Q: How can an antibody cover a greasy patch of helices and loops while also satisfying the lysine, glutamate and backbone polar groups within it? That is the problem posed by a core-binding (CB) domain-containing protein from Fibrobacteraceae.

The target sequence is: MPQKSWSKAEEYIFSFLCIKQYVVPSLTVEEFLDFAQKSLPRLSKSSLKAKLSNVKHLLDSQKISNTIPLKPLRNFSKTNEDAIKDLIESFKLR

The starting antibody Fv is: VH: EVKLQESGPSLVKPSQTLSLTCSVTGDSVTSNNWSWIRQFPGNRLEYMGFVIPNGITFYNPSLKSRISITRDTSKNQYYLDLNSVTTEDTAVYYCANTALRYWGQGTTVTVSS VL: DIELTQSPATLSVTPGNSVSISCRASQSLSDFAPMQGLFWYQQKSHESPRLLIKYAGILASGIPSRFSGSGSGTDFTLSINSVETEDLAVYFCQQTYNLHFTFGGGTKLEIK

Predicted structure:
């Protein structure tokens, strides 16, 4: 599947949605991806799912225990990493 | 299927500590976010606090010095301790996940001398 | 401290008719994504609350489609289309905008 380049704003918005879902896990993965695509309509659901796998890796590497039901993927961007670290701090998850 | 069940005393004297247990089946107590909610006479609901998988707790500011939420992984249970109770703490106490999809049946606690 | 004001406190309806219940927040519940941090619950007599609506408009699993939610910012509505007798309950809104979750005071739906 072709992967489109993410903007900094798009990476931060998606990272925020992931952290919010982590704290208030009210959505299934499919509901979450559908919801996220409404916020980020330029990005395909497969691209969003791949980014969620990156977020899982980032949470695991930051020792934030989670049950995201995806295989972690290590090909995260610097912007995604920075956003996740910032959000962990601002949400006080550590 | 996730199931939650509250247990503990139904009567507590003022100034004592209210201690409740939530037994969790169908999920691990360390794999989800778990919360306590109470409902006062007259139906008003209050979210008391929750714990996330790595053990960090978030408490309602109105309860902050009196509340403690802890877990026991070997028993797959989590607990509420509410210190220094008064008659105003009389309520039905619920355990639930943080997203409030799964609720226990509730347990009524009366604070009276 | 986000206050949620529900109206009306009580309403009566004939089965088959539709109703709306209002929840008004003391501040906007819209974040920058935007998510509308507002959930709806149903509580029947002698039962624990039941989740109806997530994020203002997402119907929870297993909830009949006659229930719907709408609104944004400070004003939110739970709608029940063609009310049925089993809909007799108290309905609550809840904000999840911040981690100091708060509930509305409830709306009792009575069946004529």
């Amino acid at each position: 599947m072709p992967q489109k380049s993410w903007s900094k704003a798009e990476e931060y918005i998606f990272s925020f949605l992931c952290i919010k879902q982590y704290v208030v896990p009210s959505l299934t993965v499919e509901e979450f991806l559908d919801f996220a695509q409404k916020s980020l309509p330029r990005l395909s659901k497969s691209s969003l799912k791949a980014k969620l796998s990156n977020v899982k890796h980032l949470l695991d590497s930051q020792k934030i225990s989670n049950t995201i039901p995806l295989k972690p993927l290590r090909n995260f961007s610097k912007t995604n990493e920075d956003a996740i670290k910032d959000l962990i701090e601002s949400f006080k998850l550590r | 299927e996730v199931k939650l069940q509250e247990s503990g005393p139904s009567l507590v004297k003022p100034s004592q500590t209210l201690s409740l247990t939530c037994s969790v089946t169908g999920d691990s107590v360390t794999s989800n976010n778990w919360s306590w909610i109470r409902q006062f006479p007259g139906n008003r609901l209050e979210y008391m606090g929750f714990v996330i998988p790595n053990g960090i707790t978030f408490y309602n500011p109105s309860l902050k010095s009196r509340i403690s939420i802890t877990r026991d992984t070997s028993k797959n249970q989590y607990y509420l301790d509410l210190n220094s109770v008064t008659t105003e703490d009389t309520a039905v106490y619920y355990c639930a996940n943080t997203a409030l999809r799964y609720w226990g049946q509730g347990t009524t606690v009366t604070v009276s001398s | 401290d986000i206050e949620l004001t529900q109206s009306p406190a009580t309403l009566s309806v004939t089965p088959g008719n539709s109703v709306s219940i209002s929840c008004r927040a003391s501040q906007s519940l819209s974040d920058f994504a935007p998510m509308q941090g507002l959930f709806w619950y149903q509580q029947k007599s002698h039962e624990s609350p039941r989740l109806l609506i997530k994020y203002a408009g997402i119907l929870a699993s297993g909830i009949p489609s006659r229930f719907s939610g709408s609104g944004s910012g400070t004003d939110f509505t739970l709608s029940i289309n063609s009310v049925e007798t089993e809909d007799l309950a108290v309905y609550f809104c809840q904000q999840t905008y911040n981690l100091h979750f708060t509930f509305g005071g409830g709306t009792k739906l009575e069946i004529k």

A: It needs both hydrophobic packing and polar partners. With each chain numbered sequentially, light Phe32, Ala33 and Met35 cover the helix around target Phe16 and Leu17, while heavy Asn33 hydrogen-bonds to the backbone of target Tyr22 and Val23. Every structure and binding verdict here comes from computation, not measurement.

Q: Each step is compared with the parent, the best design so far. What comes of heavy Asn54Lys with light Asp31Asn, Tyr55Asn and Tyr97Arg?

A: They are expected to reduce affinity greatly, and no reliable complex emerges. In the parent, heavy Asn54 bonds to the backbone of target Leu93, and light Tyr55 rests on target Leu27. A long lysine and a small amide may fill those roles poorly.

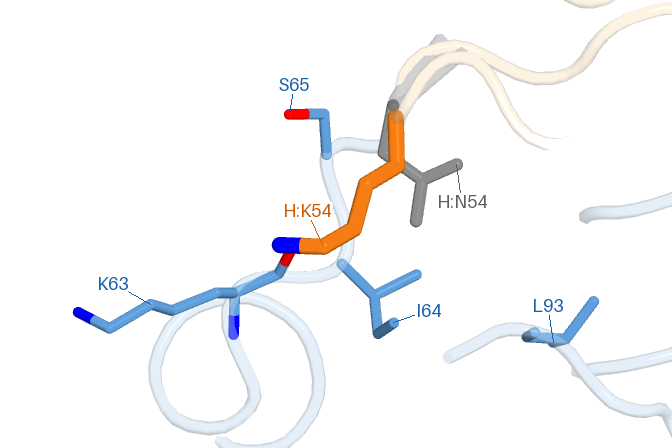
Heavy Asn54Lys near target Ile64, Ser65 and Leu93, with the old side chain gray, the new orange and the target blue. Here and below, any dashes link polar atoms that lie close in one sampled model; the description keeps to bonds found in a majority of the models.

Q: And heavy Phe50Leu and Phe58Ser with light Asp31Glu and Lys54Arg?

A: This set is expected to reduce affinity sharply, leaving the binding geometry uncertain. Light Lys54, a framework residue, pairs with target Glu31 and bonds to the backbone of target Ser26. Arginine keeps the charge but perhaps not the fit.

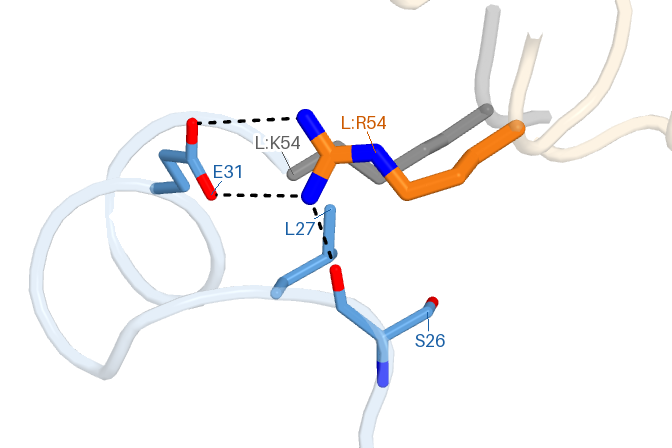
Light Lys54Arg beside target Ser26, Leu27 and Glu31.

Q: What about heavy Ser31Gln with light Phe39Glu?

A: The pair is expected to reduce affinity greatly, with no dependable placement. Heavy Ser31 only grazes target Thr67, whereas light Phe39 lies against target Ser26. Replacing that ring may bury an unpaired charge.

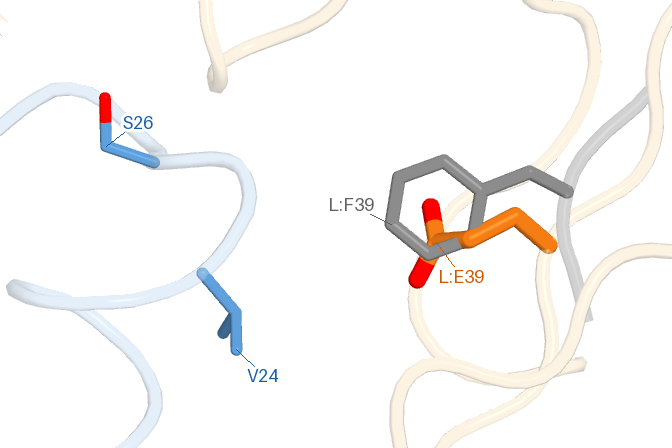
Light Phe39Glu near target Val24 and Ser26.

Q: How do heavy Ile52Trp, Thr98Ala and Ala99Asp fare with light Lys54Arg?

A: They are expected to reduce affinity severely, and their contacts cannot be trusted. Heavy Ile52 ordinarily meets target Leu93, and heavy Ala99 in CDR-H3 fits against target Pro25 and Ser26. Added bulk and charge may crowd these spots.

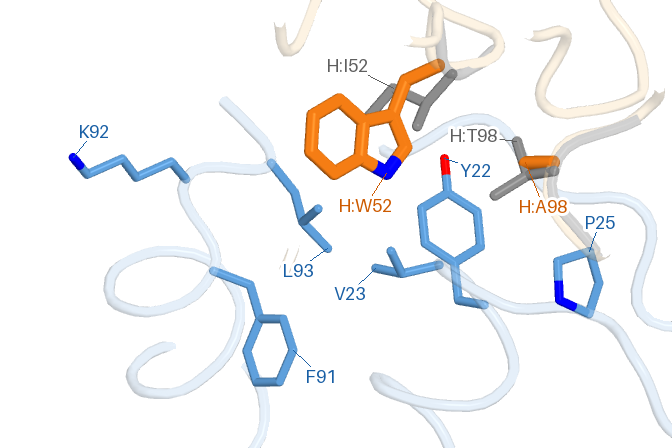
Heavy Ile52Trp and Thr98Ala, laid onto the parent's pose, near target Val23, Pro25 and Leu93.

Q: What of heavy Ser31Ile and Asn32Asp with light Ile58Ser and Tyr97Thr?

A: This step is expected to reduce affinity greatly, again without a credible pose. Light Ile58 in CDR-L2 leans on target Phe35, and serine offers that ring little hydrophobic surface, which may contribute.

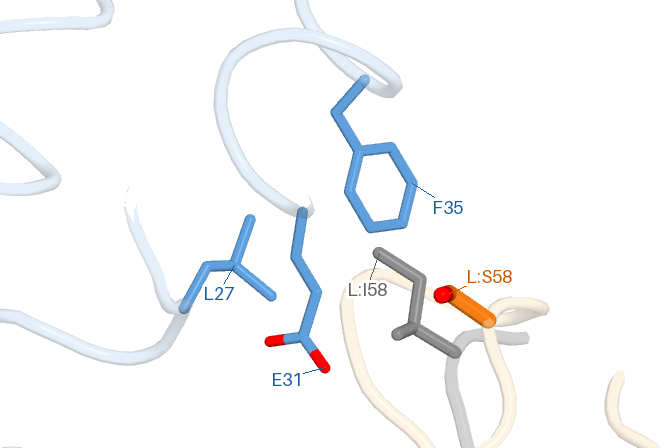
Light Ile58Ser near target Leu27, Glu31 and Phe35.

Q: And heavy Pro53Ile with light Gly37Asn?

A: Together they are expected to enhance affinity, and both enter the parent. Light Asn37 in CDR-L1 hydrogen-bonds to target Lys20, where glycine has no lasting contact, though light Tyr97 loses its backbone bond to that lysine. Heavy Ile53 in CDR-H2 keeps proline's contact with target Ser65, and light Tyr55 gains target Phe35. Neither mutation can claim the benefit alone.

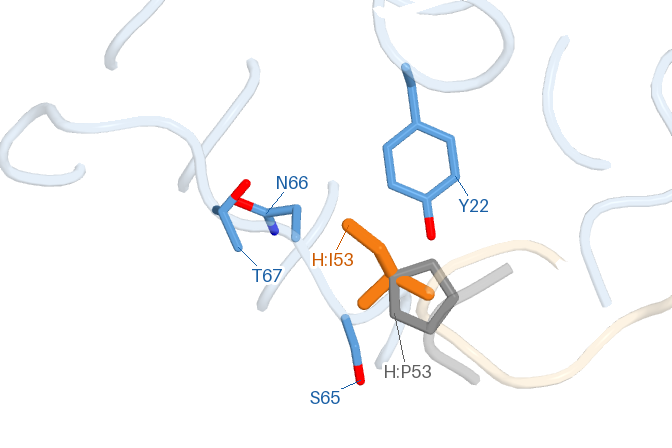
Heavy Pro53Ile near target Tyr22 and Ser65.

Q: What follows from heavy Ile56Tyr with light Leu99Glu?

A: These are expected to reduce affinity. The tyrosine settles against target Leu93 and Arg94, but the glutamate in CDR-L3 gives up leucine's contact with target Phe91. A carboxylate probably suits that nonpolar neighbourhood poorly.

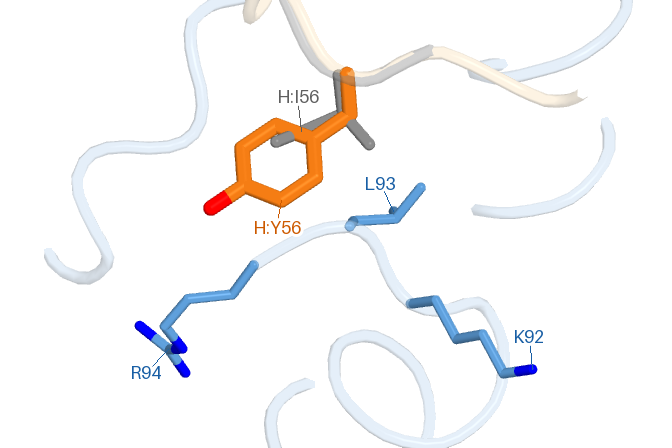
Heavy Ile56Tyr beside target Lys92, Leu93 and Arg94.

Q: How about heavy Asn33Gln and Arg101Gln with light Asn37Glu and Ile58Tyr?

A: The combination is expected to reduce affinity. Light Glu37 forms a salt bridge with target Lys20, and light Tyr58 bonds to target Lys38. However, the longer heavy Gln33 loses the backbone bond to target Val23, and CDR-L1 sheds packing against target Phe16 and Leu17. Those losses may outweigh the additions.

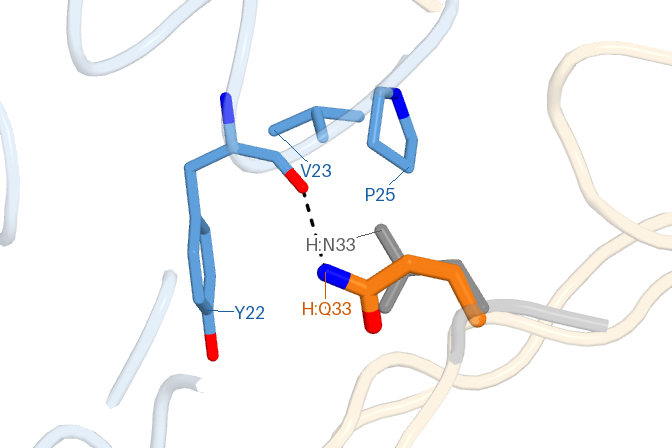
Heavy Asn33Gln near target Tyr22, Val23 and Pro25.

Q: What about heavy Ile56Val and Thr98Gly with light Phe32Ile and Ile58Leu?

A: They are expected to enhance affinity, and all carry forward. Light Leu58 reaches target Glu31 as well as Phe35, while light Ile32 keeps target Tyr12 and Phe16 but releases Ile13. Heavy Gly98 forfeits threonine's bond to target Val23, yet the backbone of heavy Asn54 gains one to target Tyr22. Smaller side chains may let the loops settle better.

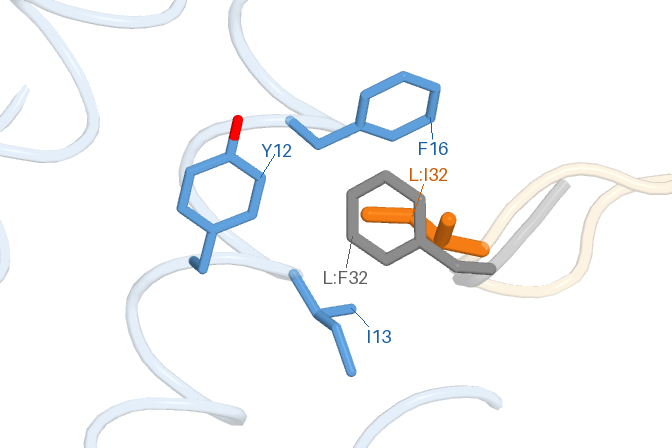
Light Phe32Ile beside target Tyr12, Ile13 and Phe16.

Q: And heavy Ser31Leu with heavy Ile52Arg?

A: This pair is expected to reduce affinity greatly. Leucine meets target Thr67, and arginine bonds to the backbone of target Phe91 and Lys92. But target Tyr22 loses both its packing with heavy Ile52 and its bond to heavy Asn54, suggesting that holding this tyrosine matters more.

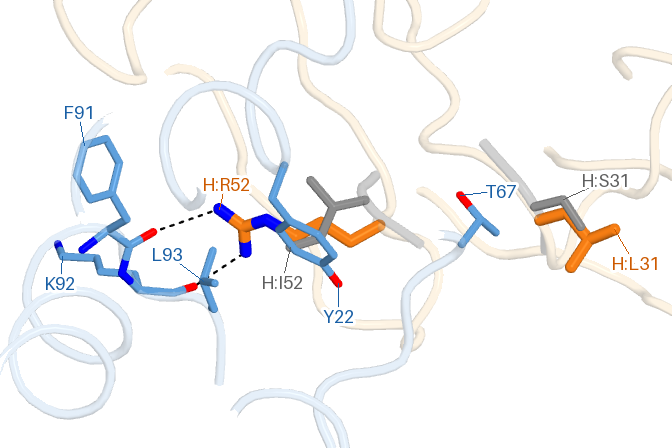
Heavy Ile52Arg and Ser31Leu with target Tyr22, Thr67, Phe91 and Lys92.

Q: What happens with heavy Gly98Ala and Ala99Ser plus light Ile32Pro and Asn37Asp?

A: The step is expected to reduce affinity. Heavy Ser99 bonds to the backbone of target Pro25, and light Asp37 pairs with target Lys20. Meanwhile, light Pro32 misses target Tyr12, and light Leu58 leaves target Glu31 and Phe35. The polar gains apparently fail to repay the lost packing.

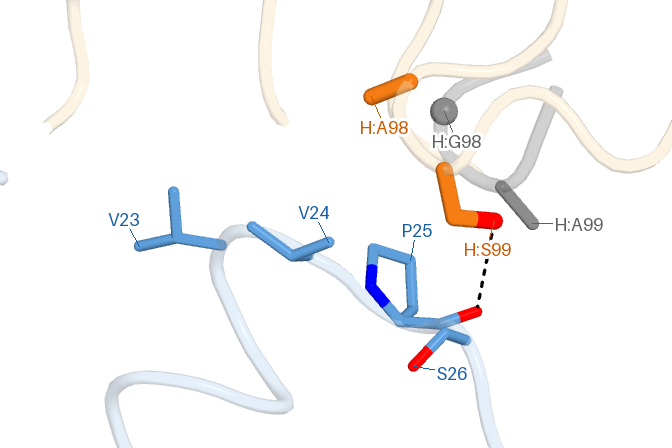
Heavy Ala99Ser and Gly98Ala along target Val23 to Ser26.

Q: What of heavy Ser31Arg with light Ala33Ser, Tyr55Thr and Leu99Ile?

A: These are expected to reduce affinity steeply. Light Thr55 lacks the ring that spans target Leu27 and Phe35. Light Ser33 loosens from target Leu17 and Ser39, and light Ile99 only brushes target Val23. Thinner hydrophobic coverage is a plausible cause.

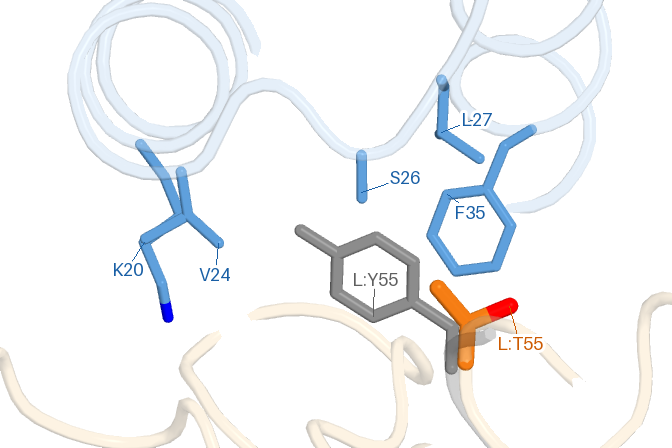
Light Tyr55Thr near target Ser26, Leu27 and Phe35.

Q: And heavy Ile53Thr with light Asn37Trp?

A: They are expected to reduce affinity greatly, and the arrangement is unresolved. Threonine offers less nonpolar surface to target Tyr22, while tryptophan may be too large for the spot where asparagine bonds to target Lys20.

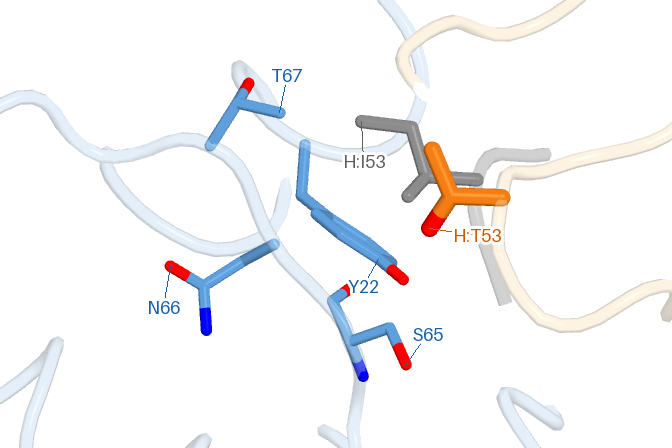
Heavy Ile53Thr, laid onto the parent's pose, near target Tyr22 and Ser65.

Q: How do heavy Gly98Ile and light Leu99Met fare?

A: Jointly, they are expected to reduce affinity. Isoleucine adds packing with target Val23 and Pro25, and methionine reaches target Phe91. Yet heavy Asn54 loses target Tyr22, light Leu58 loses target Glu31, and light Thr96 loses target Val24. The extra bulk may displace other contacts.

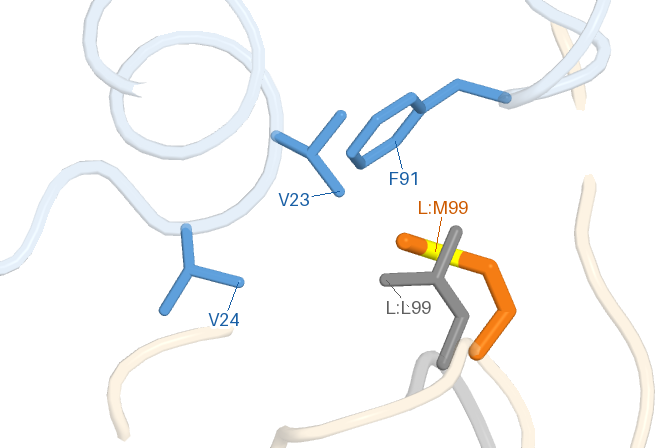
Light Leu99Met near target Val23, Val24 and Phe91.

Q: What about heavy Ile53Val, Val56Arg and Gly98Val with light Ile32Pro?

A: This set is expected to reduce affinity. Heavy Arg56 bonds to the backbone of target Lys92, but heavy Val53 falls short of target Tyr22, light Pro32 drops target Tyr12, and light Leu58 leaves target Phe35. Less contact with these aromatic rings may be the cost.

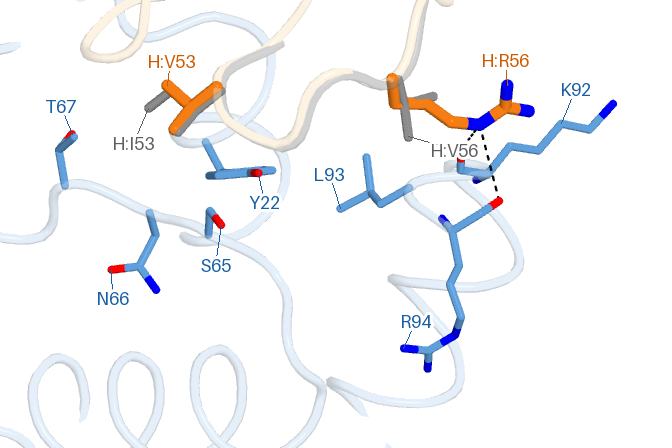
Heavy Ile53Val and Val56Arg with target Tyr22, Ser65, Lys92 and Leu93.

Q: And light Tyr97Phe with light Phe101Met?

A: They are expected to leave affinity about unchanged, so the parent stays. Either ring at light position 97 merely skims target Lys20. Methionine makes less contact with target Val24 than phenylalanine does, with no evident penalty.

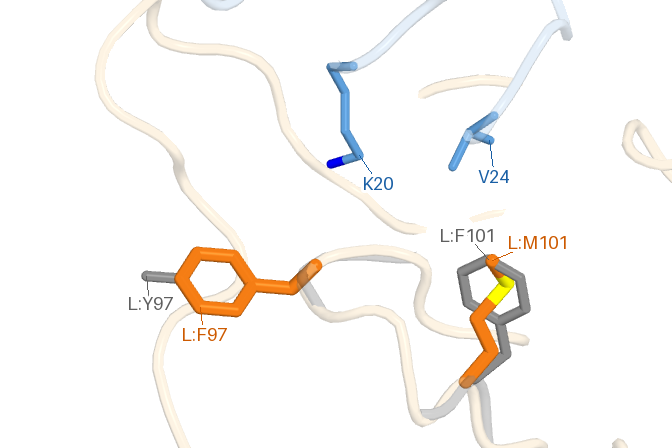
Light Phe101Met and Tyr97Phe near target Lys20 and Val24.

Q: What comes of light Lys54Tyr with light Thr96Trp?

A: The pair is expected to reduce affinity sharply, and no trustworthy pose appears. Tyrosine cannot replace lysine's salt bridge to target Glu31, and tryptophan may not fit where threonine nestles against target Val24.

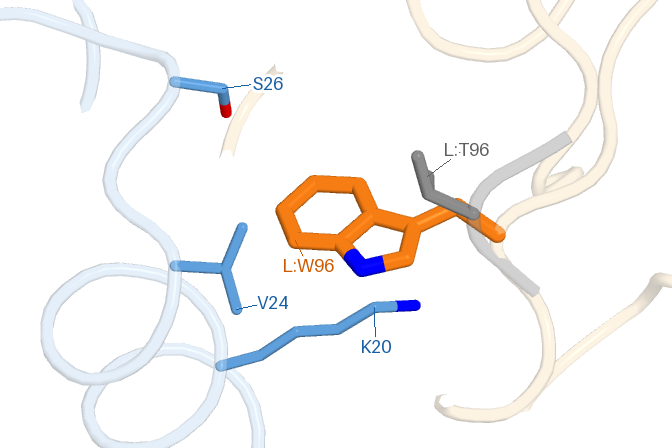
Light Thr96Trp near target Lys20, Val24 and Ser26.

Q: Which design is best overall?

A: The one carrying heavy Pro53Ile, Ile56Val and Thr98Gly with light Phe32Ile, Gly37Asn and Ile58Leu. Together these are expected to enhance affinity greatly over the start, and the interface is confidently modelled.

Its sequence is: VH: EVKLQESGPSLVKPSQTLSLTCSVTGDSVTSNNWSWIRQFPGNRLEYMGFVIINGVTFYNPSLKSRISITRDTSKNQYYLDLNSVTTEDTAVYYCANGALRYWGQGTTVTVSS VL: DIELTQSPATLSVTPGNSVSISCRASQSLSDIAPMQNLFWYQQKSHESPRLLIKYAGLLASGIPSRFSGSGSGTDFTLSINSVETEDLAVYFCQQTYNLHFTFGGGTKLEIK

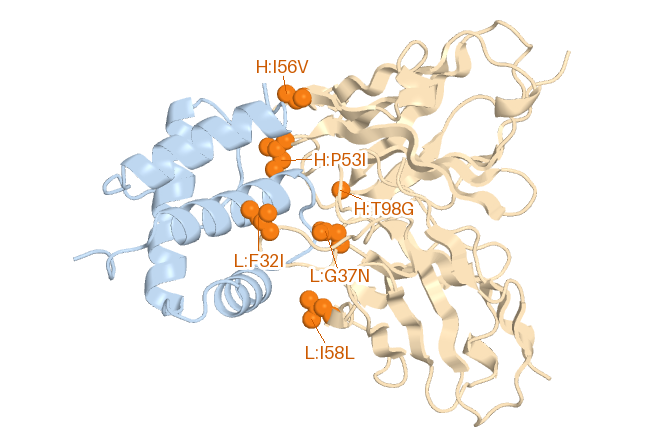
The whole final complex, with the target pale blue, the binder pale orange and the mutated side chains as orange spheres.

Q: What does this target want from a binder?

A: The predictions favor nonpolar cover for its helices: light Ile32, Ala33 and Met35 over target Tyr12, Phe16 and Leu17, light Tyr55 and Leu58 around target Phe35, and heavy Ile52 and Ile53 against target Tyr22. They also favor short amides at heavy positions 33 and 54 for the target backbone, light Asn37 for target Lys20, and a positive light Lys54 for target Glu31. Small residues at heavy 98 and 99 appear to suit the loop around target Pro25.

They disfavor acidic side chains at light 39 and 99, bulky ones at heavy 52 and light 37 and 96, and new polar contacts bought at the expense of existing packing. Because the mutations come in groups, each single-position preference remains an inference.